Substitutions in an antibody Fv directed against a DUF2007 domain-containing protein

The target was a DUF2007 domain-containing protein, with this sequence: MEVILYVKRENAEKLRNILLKDEVVSKANVIFKDAETMDKEGFYIRVMGDEEQCKKAIELSKDLAEEVTGEEREKILEIMRKEDEEMLSGFSGVFR

The starting heavy chain (HC) and light chain (LC), each numbered sequentially, were: VH: QVQLVQSGAEVKKPGSSVKVSCKASGGTYNYRIDMWVRQAPGQGLEYLGYILDQLGKINYNEKFKGRVTITADKSTSTAYMELSSLRSEDTAVYYCARLELTYDYPGEWYWGQGTMVTVSS VL: DVVMTQSPLSLPVTLGQPASISCRSSQSLVNDTGNTVLSWFQQRPGQSPRRLIFKVSNRDSGVPDRFSGSGSGTDFTLKISRVEAEDVGVYYCMQSMENPWTFGQGTKLEIK

A model of the two together, with the target as the first chain:
């Protein structure tokens, strides 16, 4: 399960600390990406985990960030998944 | 800067198991590959496997399949390598190495100090 | 397994002179995206290894420019333009094209 959040730069450090310190969310995979990819200031946050972890991340962030949905969410996920493949390819062979 | 500190040296009997820990400090939320390598006395480097926990990827050297288990604990920033059914030829220094990756950088490898595992009767 | 063969295995060098280490792989190290996944590592006496070069010719951060890498496909070279005392150690090439990842046998560089 994956959730995308958007945080303005002024709130990013505060939100990072909140998510890092939470016993539930800190066990999920939490990745920050600079939003300049979409010509926006701030960060996208990809939370990859189970339903409880993702719901908790949304709840903890509701005062600092917005959940990204719809077409914008799918575009960011596509970009990040493609970047994951390129990153792995740069450091390891892909047979095929 | 990331620092990797491994657990202390161990002396083990043949047939037993060893679990080496590798604790990281100073890292970020970036993607991380934790690789395990060993070096027998007077010998070269030998790859055991890696874990990229954030993408759910694990790879083991088939030579050790069934004897090597690599895990990670995100809450303590610690990776583990367990080697079972120990033999005298498993006597070696065991290293963990972490590659921290960002989308914008080539990444850097950080190495633990090594853990000597001696297997003797 | 991909076999990585280094030459020479022992390399005595006069301080300030160039050194050259060869590494050959048993198969191409070029992956599907055109990257050549060959790295060079240095292990100083009593220390953990460190990476010097990745993707054939790219120096890691903090690696002196007297170290350079070159090669293509299956034949690779690490060069030190002027050997310094701190360069003593064992040098390994490594392929990450296929599992298992494999190292060369190592080249021991010594000051004579």

All structures and changes in binding were computational predictions, and none was checked by experiment.

The first variant carried HC D53H in CDR-H2 and was predicted to be deleterious relative to the starting sequence, which remained the working design. HC Asp53 had only grazed target Asn29. The histidine variant could not be placed reliably on the target, so the contacts offered no explanation.

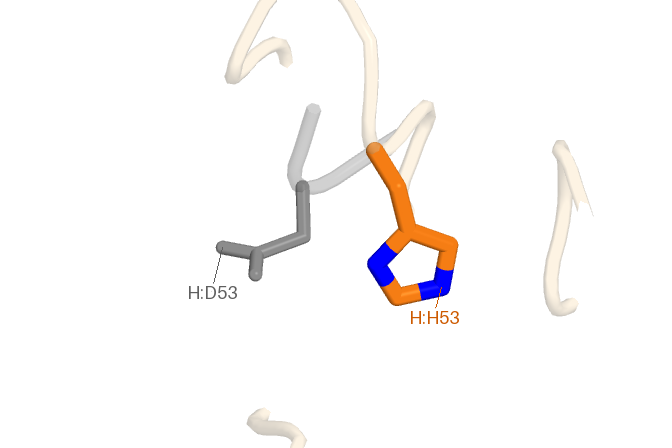
HC D53H is overlaid on the earlier pose, with the old side chain gray and the new one orange; target residues, otherwise blue, are too distant to appear. Each close-up shows one of several predicted models, with close polar atoms joined by dashes; the text goes by what most predictions agree on, which may be fewer bonds.

Combining HC Y29T and Y31L in CDR-H1 with LC D32T in CDR-L1 was predicted to be neutral. HC Tyr29 had rested against target Arg16, Leu20 and Phe32 and hydrogen-bonded to the Leu20 backbone, whereas threonine merely brushed target Asn29. HC Leu31 stayed against target Asp84 but lacked the tyrosine's hydrogen bond to it and its packing with target Ile31 and Met87. LC Thr32 largely withdrew from target Arg96. New contacts, HC Leu52 with target Phe95 and LC Trp101 with target Ser92, may have offset these losses. The substitutions were not kept.

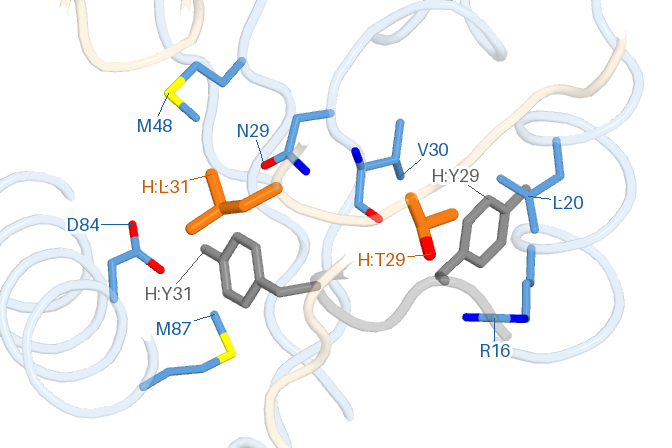
HC Y29T and Y31L are shown with target Arg16, Leu20, Asn29, Asp84 and Met87.

HC L52Y, in CDR-H2, was expected to reduce affinity and was set aside. The leucine had made a hydrophobic contact with target Leu88. A larger, more rigid ring may have fitted poorly there, although no dependable model of the complex was available to show this.

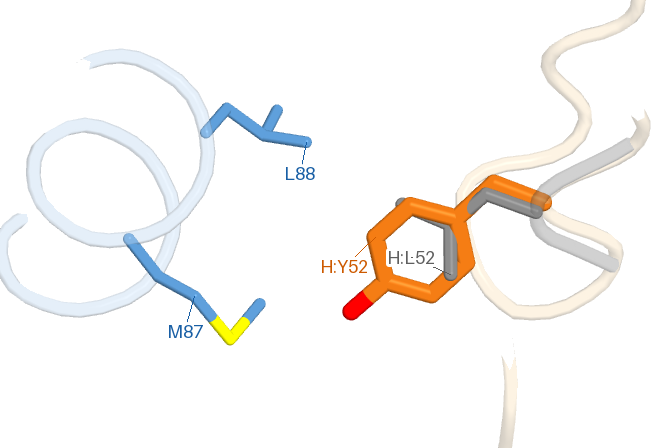
HC L52Y is overlaid on the earlier pose beside target Met87 and Leu88.

The next variant joined HC Y31F, HC L101W in CDR-H3 and LC V37I in CDR-L1, and was predicted to be deleterious. In the working design, HC Tyr31 hydrogen-bonded to target Asp84, HC Leu101 lay against target Met87 and Phe91, and LC Val37 met target Ser92. The variant's binding mode was uncertain. Since the tyrosine hydroxyl had been dispensable in the variant containing HC Y31L, added bulk at the other two sites was a plausible cause, but none of the three changes was isolated. All were dropped.

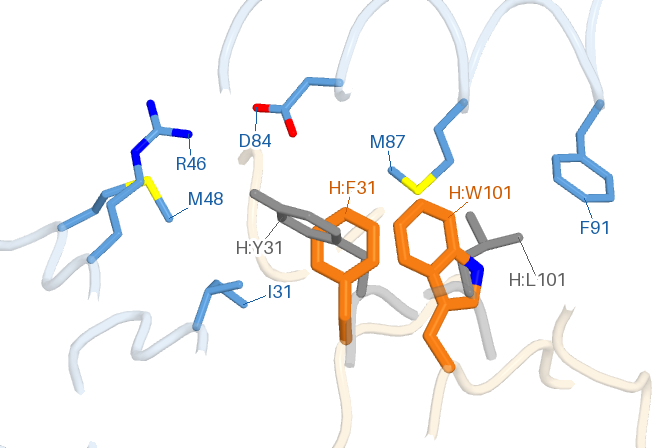
HC Y31F and L101W are overlaid on the earlier pose among target Ile31, Asp84, Met87 and Phe91.

Together, HC L101F and Y103S in CDR-H3 and LC S96G in CDR-L3 were expected to leave affinity about the same. HC Phe101 kept the contact with target Met87 and exchanged target Phe91 for Phe95. HC Tyr103 had spanned target Ile31, Met80 and Glu83 and hydrogen-bonded to Asp84, while the short serine touched and hydrogen-bonded to Glu83 alone. Glycine gave up the hydrogen bonds of LC Ser96 with target Phe91, Ser92 and Gly93. The Fv shifted on the target, which perhaps compensated, and the working design was unchanged.

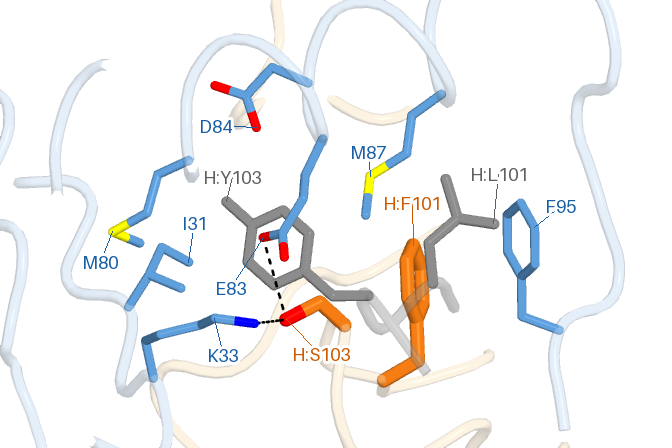
HC Y103S and L101F appear with target Ile31, Met80, Glu83, Asp84, Met87 and Phe95.

A variant with HC Y29F, HC L55H in CDR-H2 and LC D32N was expected to reduce affinity and was not adopted. It removed the hydroxyl with which HC Tyr29 could bond to the target Leu20 backbone, and the negative charge of LC Asp32 beside target Arg96. It also put a polar ring where HC Leu55 had lightly touched target Asp84 and Leu88. With no reliable structure, the loss could not be traced to any one change.

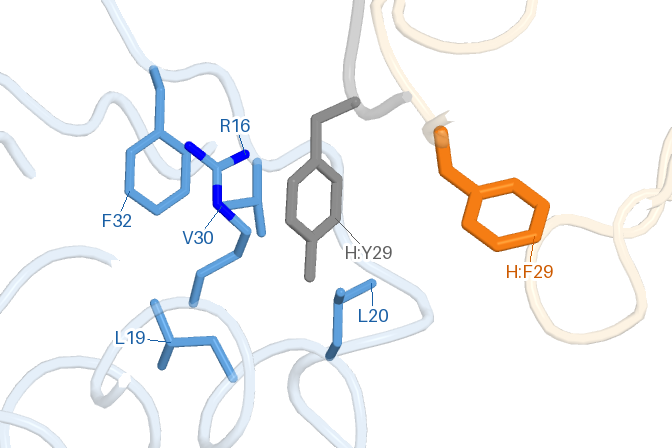
HC Y29F is superimposed on the earlier pose near target Arg16, Leu20 and Phe32.

The combination of HC Y103L, LC T33L in CDR-L1 and LC S96D was predicted to be deleterious and was discarded. Leucine side chains could not reproduce the hydrogen bonds from HC Tyr103 to target Asp84 or from LC Thr33 to target Ser89. Aspartate introduced a charge where LC Ser96 had met the target loop from Phe91 to Gly93. Unsatisfied polar groups may have been responsible, but the new contacts could not be modelled with confidence.

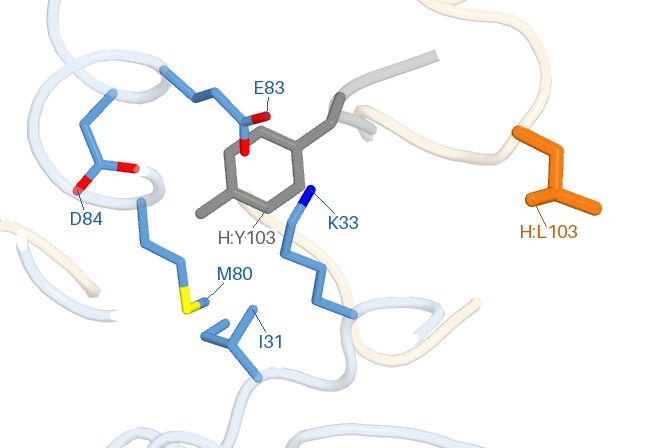
HC Y103L is overlaid on the earlier pose with target Ile31, Met80, Glu83 and Asp84.

On its own, LC T33Y was predicted to be neutral. Threonine had both touched and hydrogen-bonded to target Ser89. The longer tyrosine still lay against that serine but reached target Glu85 for its hydrogen bond, while LC Asn35 took over bonding to Ser89. The polar contacts seemed to have been redistributed without net gain, and threonine was retained.

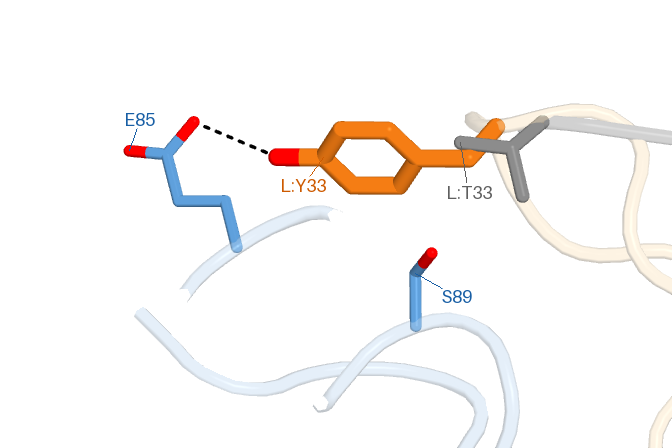
LC T33Y is shown beside target Glu85 and Ser89.

Little change in affinity was expected from HC Y31W. Like tyrosine, tryptophan contacted target Asp84 and Met87 and hydrogen-bonded to Asp84, but it traded target Ile31 for Met48 and Leu88. Both side chains offer an aromatic surface and a hydrogen-bond donor, and the larger one apparently added nothing decisive. The working design kept tyrosine.

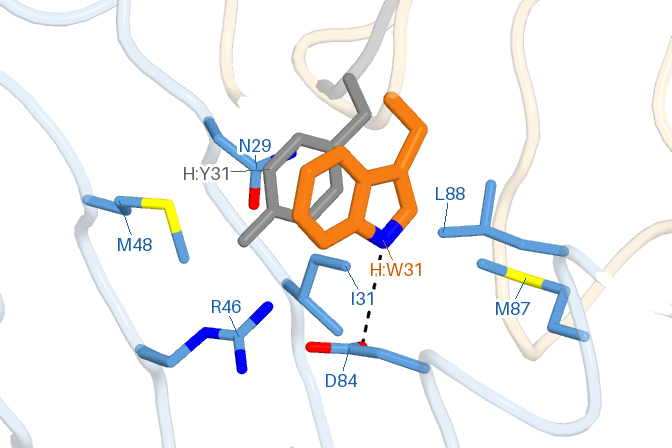
HC Y31W is shown in the new pose with the old binder overlaid, among target Ile31, Met48, Asp84, Met87 and Leu88.

When HC Y31I, HC Y103F and LC S96L were made together, the result was predicted to be deleterious. Both HC substitutions removed hydroxyls from residues that had hydrogen-bonded to target Asp84, and leucine replaced a small polar residue next to the target Phe91 backbone. Leaving the carboxylate without these partners or crowding the loop could have been costly, but no trustworthy pose emerged to distinguish the two. The variant was set aside.

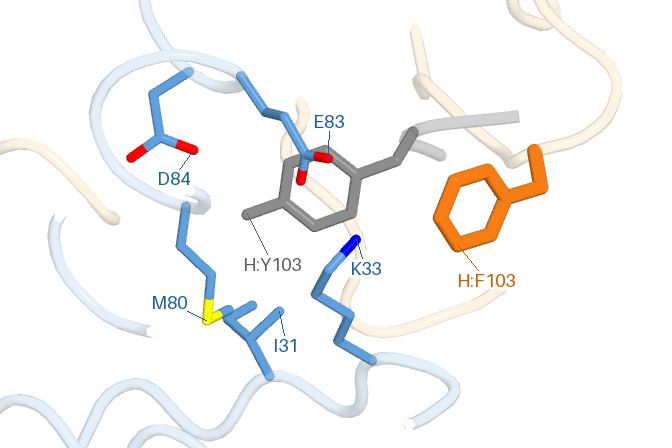
HC Y103F is superimposed on the earlier pose among target Ile31, Met80, Glu83 and Asp84.

LC W101F, in CDR-L3, was predicted to be neutral. Tryptophan had made only marginal contact with target Ser92, whereas phenylalanine settled against both Phe91 and Ser92. HC Trp109 also reached target Phe91, and LC Asn35 bonded to target Ser89. These added contacts brought no evident advantage, and the substitution was not carried forward.

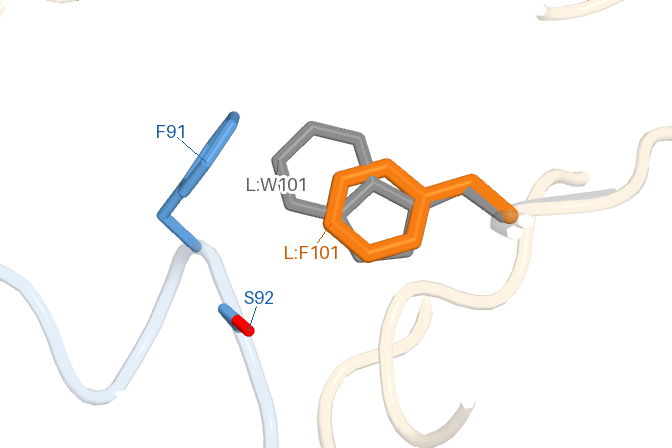
LC W101F appears with target Phe91 and Ser92, with the old binder overlaid on the new pose.

The conservative substitution LC T33S was expected to leave affinity essentially unchanged and was not kept. Serine lost the threonine's hydrogen bond to target Ser89 and most of its contact there. As with LC T33Y, LC Asn35 supplied a bond to that residue, which may explain why both replacements were tolerated.

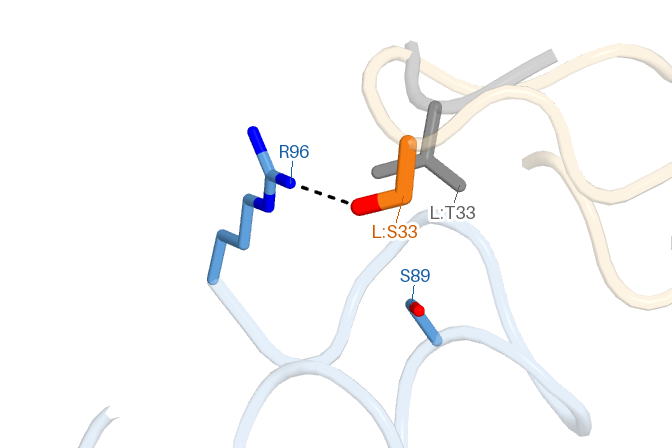
LC T33S is shown with target Ser89 and Arg96.

LC W101S was expected to enhance affinity greatly, and this variant became the working design. The serine itself only skimmed target Phe91, much as tryptophan had skimmed Ser92, but the Fv moved on the target. HC Lys74, in the framework, gained a hydrogen bond to the target Lys27 backbone, HC Tyr103 bonded to target Arg46, and HC Asp104 met target Lys33. HC Tyr31 lost its packing against target Asp84, and LC Ser96 its backbone bond with target Gly93. The benefit was probably indirect, with removal of the bulky indole permitting an arrangement that phenylalanine had not produced.

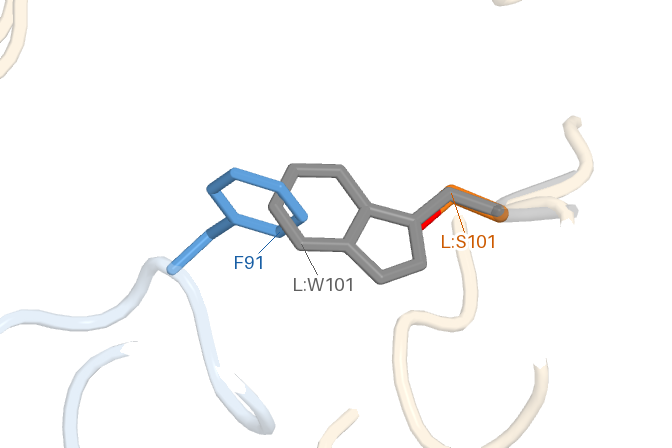
LC W101S is shown beside target Phe91, with the old binder superimposed on the new pose.

Against this working design, the charge reversal LC K55E in CDR-L2 was predicted to be neutral. Glutamate might in principle attract target Arg96, but like lysine it made only glancing contact with it, presumably too loose for the charge to matter. Lysine was retained.

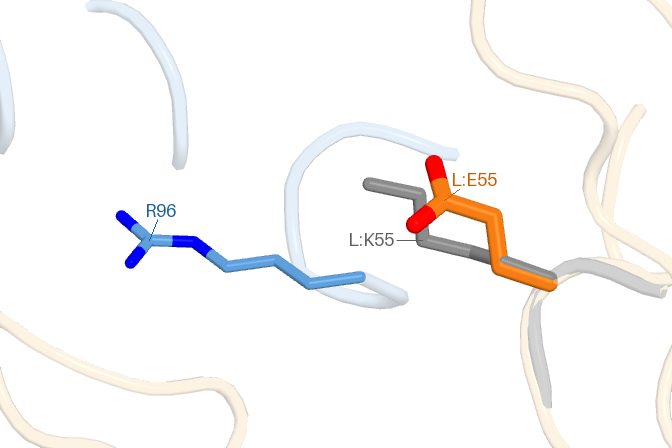
LC K55E appears near target Arg96, with the old binder overlaid on the new pose.

A variant combining HC Y50F in CDR-H2 with HC L101V and T102S in CDR-H3 was predicted to be beneficial, and all three entered the working design. HC Tyr50 had lain against target Phe91, and phenylalanine kept that contact while adding target Val94. HC Val101 touched target Met87 as leucine had, and neither residue at HC position 102 made steady contact. The bond from HC Lys74 to target Lys27 was lost. A ring without a hydroxyl may have better suited its nonpolar neighbours, although the gain could be assigned only to the group.

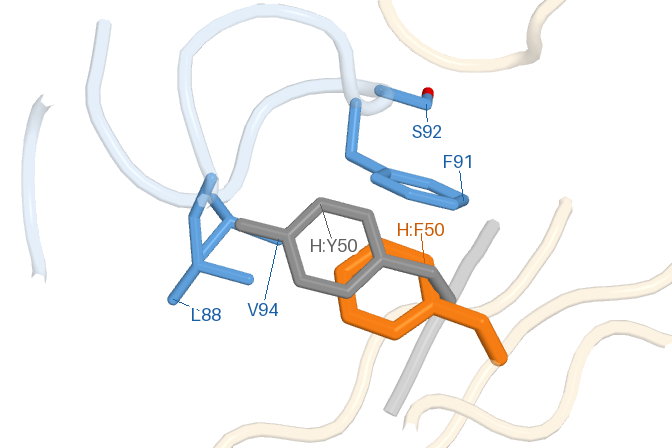
HC Y50F is shown among target Leu88, Phe91, Ser92 and Val94.

LC S101Y was expected to enhance affinity further and was carried forward. Serine had by now only a slight contact with target Ser92, while tyrosine lay against target Phe91 and hydrogen-bonded to the Leu88 backbone. The Fv shifted again, so that HC Lys57 formed a salt bridge with target Glu85, HC Phe50 reached target Leu88 and HC Val101 met target Ser92. HC Tyr29 and Lys74 lost some contacts. Small size alone therefore could not explain the preferences at LC position 101. Serine and tyrosine share a hydroxyl, but tyrosine was tested in a different sequence and pose from tryptophan and phenylalanine, and that setting may have made room for a ring.

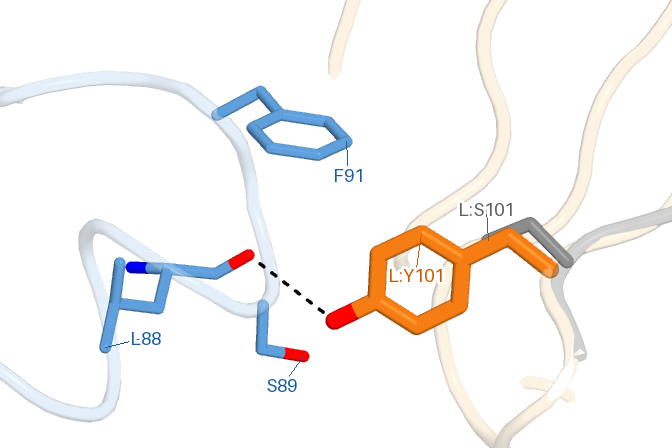
LC S101Y is shown with target Leu88, Ser89 and Phe91, with the old binder overlaid on the new pose.

LC V37L was predicted to be strongly deleterious, so valine stayed. Both side chains rested against target Ser89 and Gly90, and the local contacts did not explain the difference. Elsewhere, despite some new contacts, the salt bridge from HC Lys57 to target Glu85 disappeared, as did the packing of HC Val101 with target Ser92 and of HC Tyr103 with target Met87. The longer leucine may have nudged the target enough to disturb these interactions.

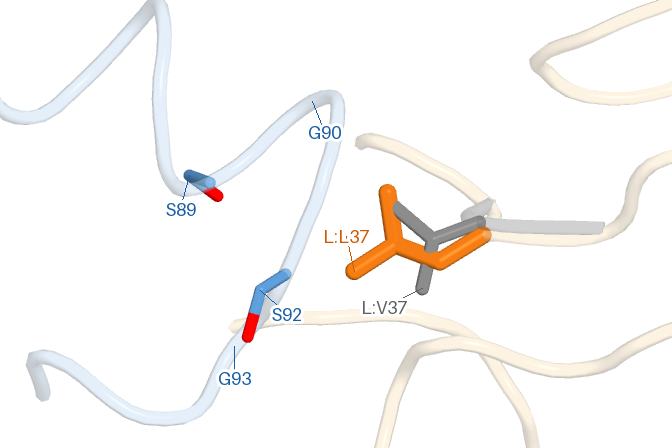
LC V37L appears with target Ser89, Gly90, Ser92 and Gly93, with the old binder superimposed on the new pose.

HC K57D, in CDR-H2, was expected to reduce affinity sharply and was not adopted. Lysine had paired with target Glu85 and lain along Leu88. Aspartate kept the latter contact but lost the salt bridge, and its negative charge probably repelled the glutamate. The Fv moved, and HC Ile33, Phe50 and Leu52 all parted from target Leu88, suggesting that the charge pair had also supported nearby hydrophobic packing.

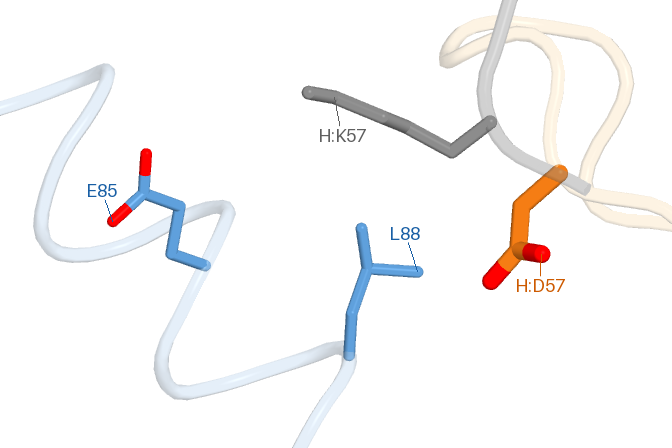
HC K57D is shown beside target Glu85 and Leu88.

The best design overall carried HC Y50F, L101V and T102S together with LC W101Y, reached by way of serine. It was predicted to bind far better than the starting design, and its sequences were: VH: QVQLVQSGAEVKKPGSSVKVSCKASGGTYNYRIDMWVRQAPGQGLEYLGFILDQLGKINYNEKFKGRVTITADKSTSTAYMELSSLRSEDTAVYYCARLEVSYDYPGEWYWGQGTMVTVSS VL: DVVMTQSPLSLPVTLGQPASISCRSSQSLVNDTGNTVLSWFQQRPGQSPRRLIFKVSNRDSGVPDRFSGSGSGTDFTLKISRVEAEDVGVYYCMQSMENPYTFGQGTKLEIK

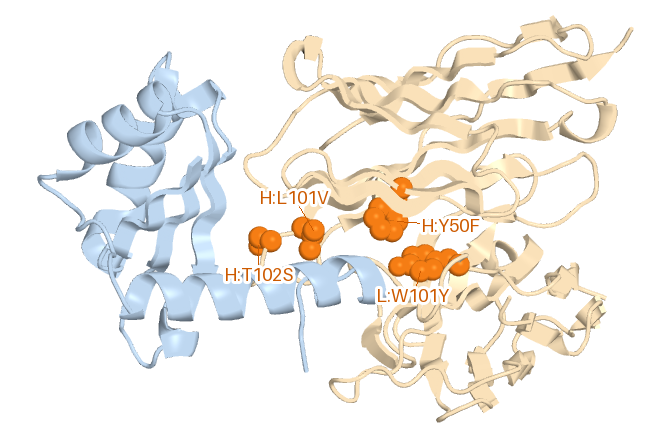
The final complex is shown with the target pale blue, the binder pale orange and the side chains that differ from the start as orange spheres.

Taken together, the predictions favored a binder that enclosed target Leu88 and Phe91, near the junction of a helix and a loop, with nonpolar and aromatic side chains. HC Ile33 and Phe50 touched both, HC Leu52 covered Leu88, and HC Met35, Leu99 and Trp109 joined LC Met94 around Phe91. At LC position 101 they favored tyrosine in the final setting, where it offered both a ring and a bond to the target backbone. Beside this core they favored a positive charge at HC position 57, facing target Glu85, and a compact valine at LC position 37.

Around the core, HC Tyr31 and Tyr103 covered target Ile31 and Met87 and bonded to target Arg46, with Tyr103 also bonding to target Asp84, while LC Asn31, Thr33 and Asn35 bonded to target Glu86. Side chains able to form hydrogen bonds appeared to suit these sites, although several tolerated replacement in the starting design. The predictions argued most strongly against an acidic residue at HC position 57 and leucine at LC position 37. They also disfavored tyrosine at HC position 52, histidine at HC position 53, and the combinations that replaced several hydrogen-bonding residues with nonpolar ones while enlarging LC Ser96.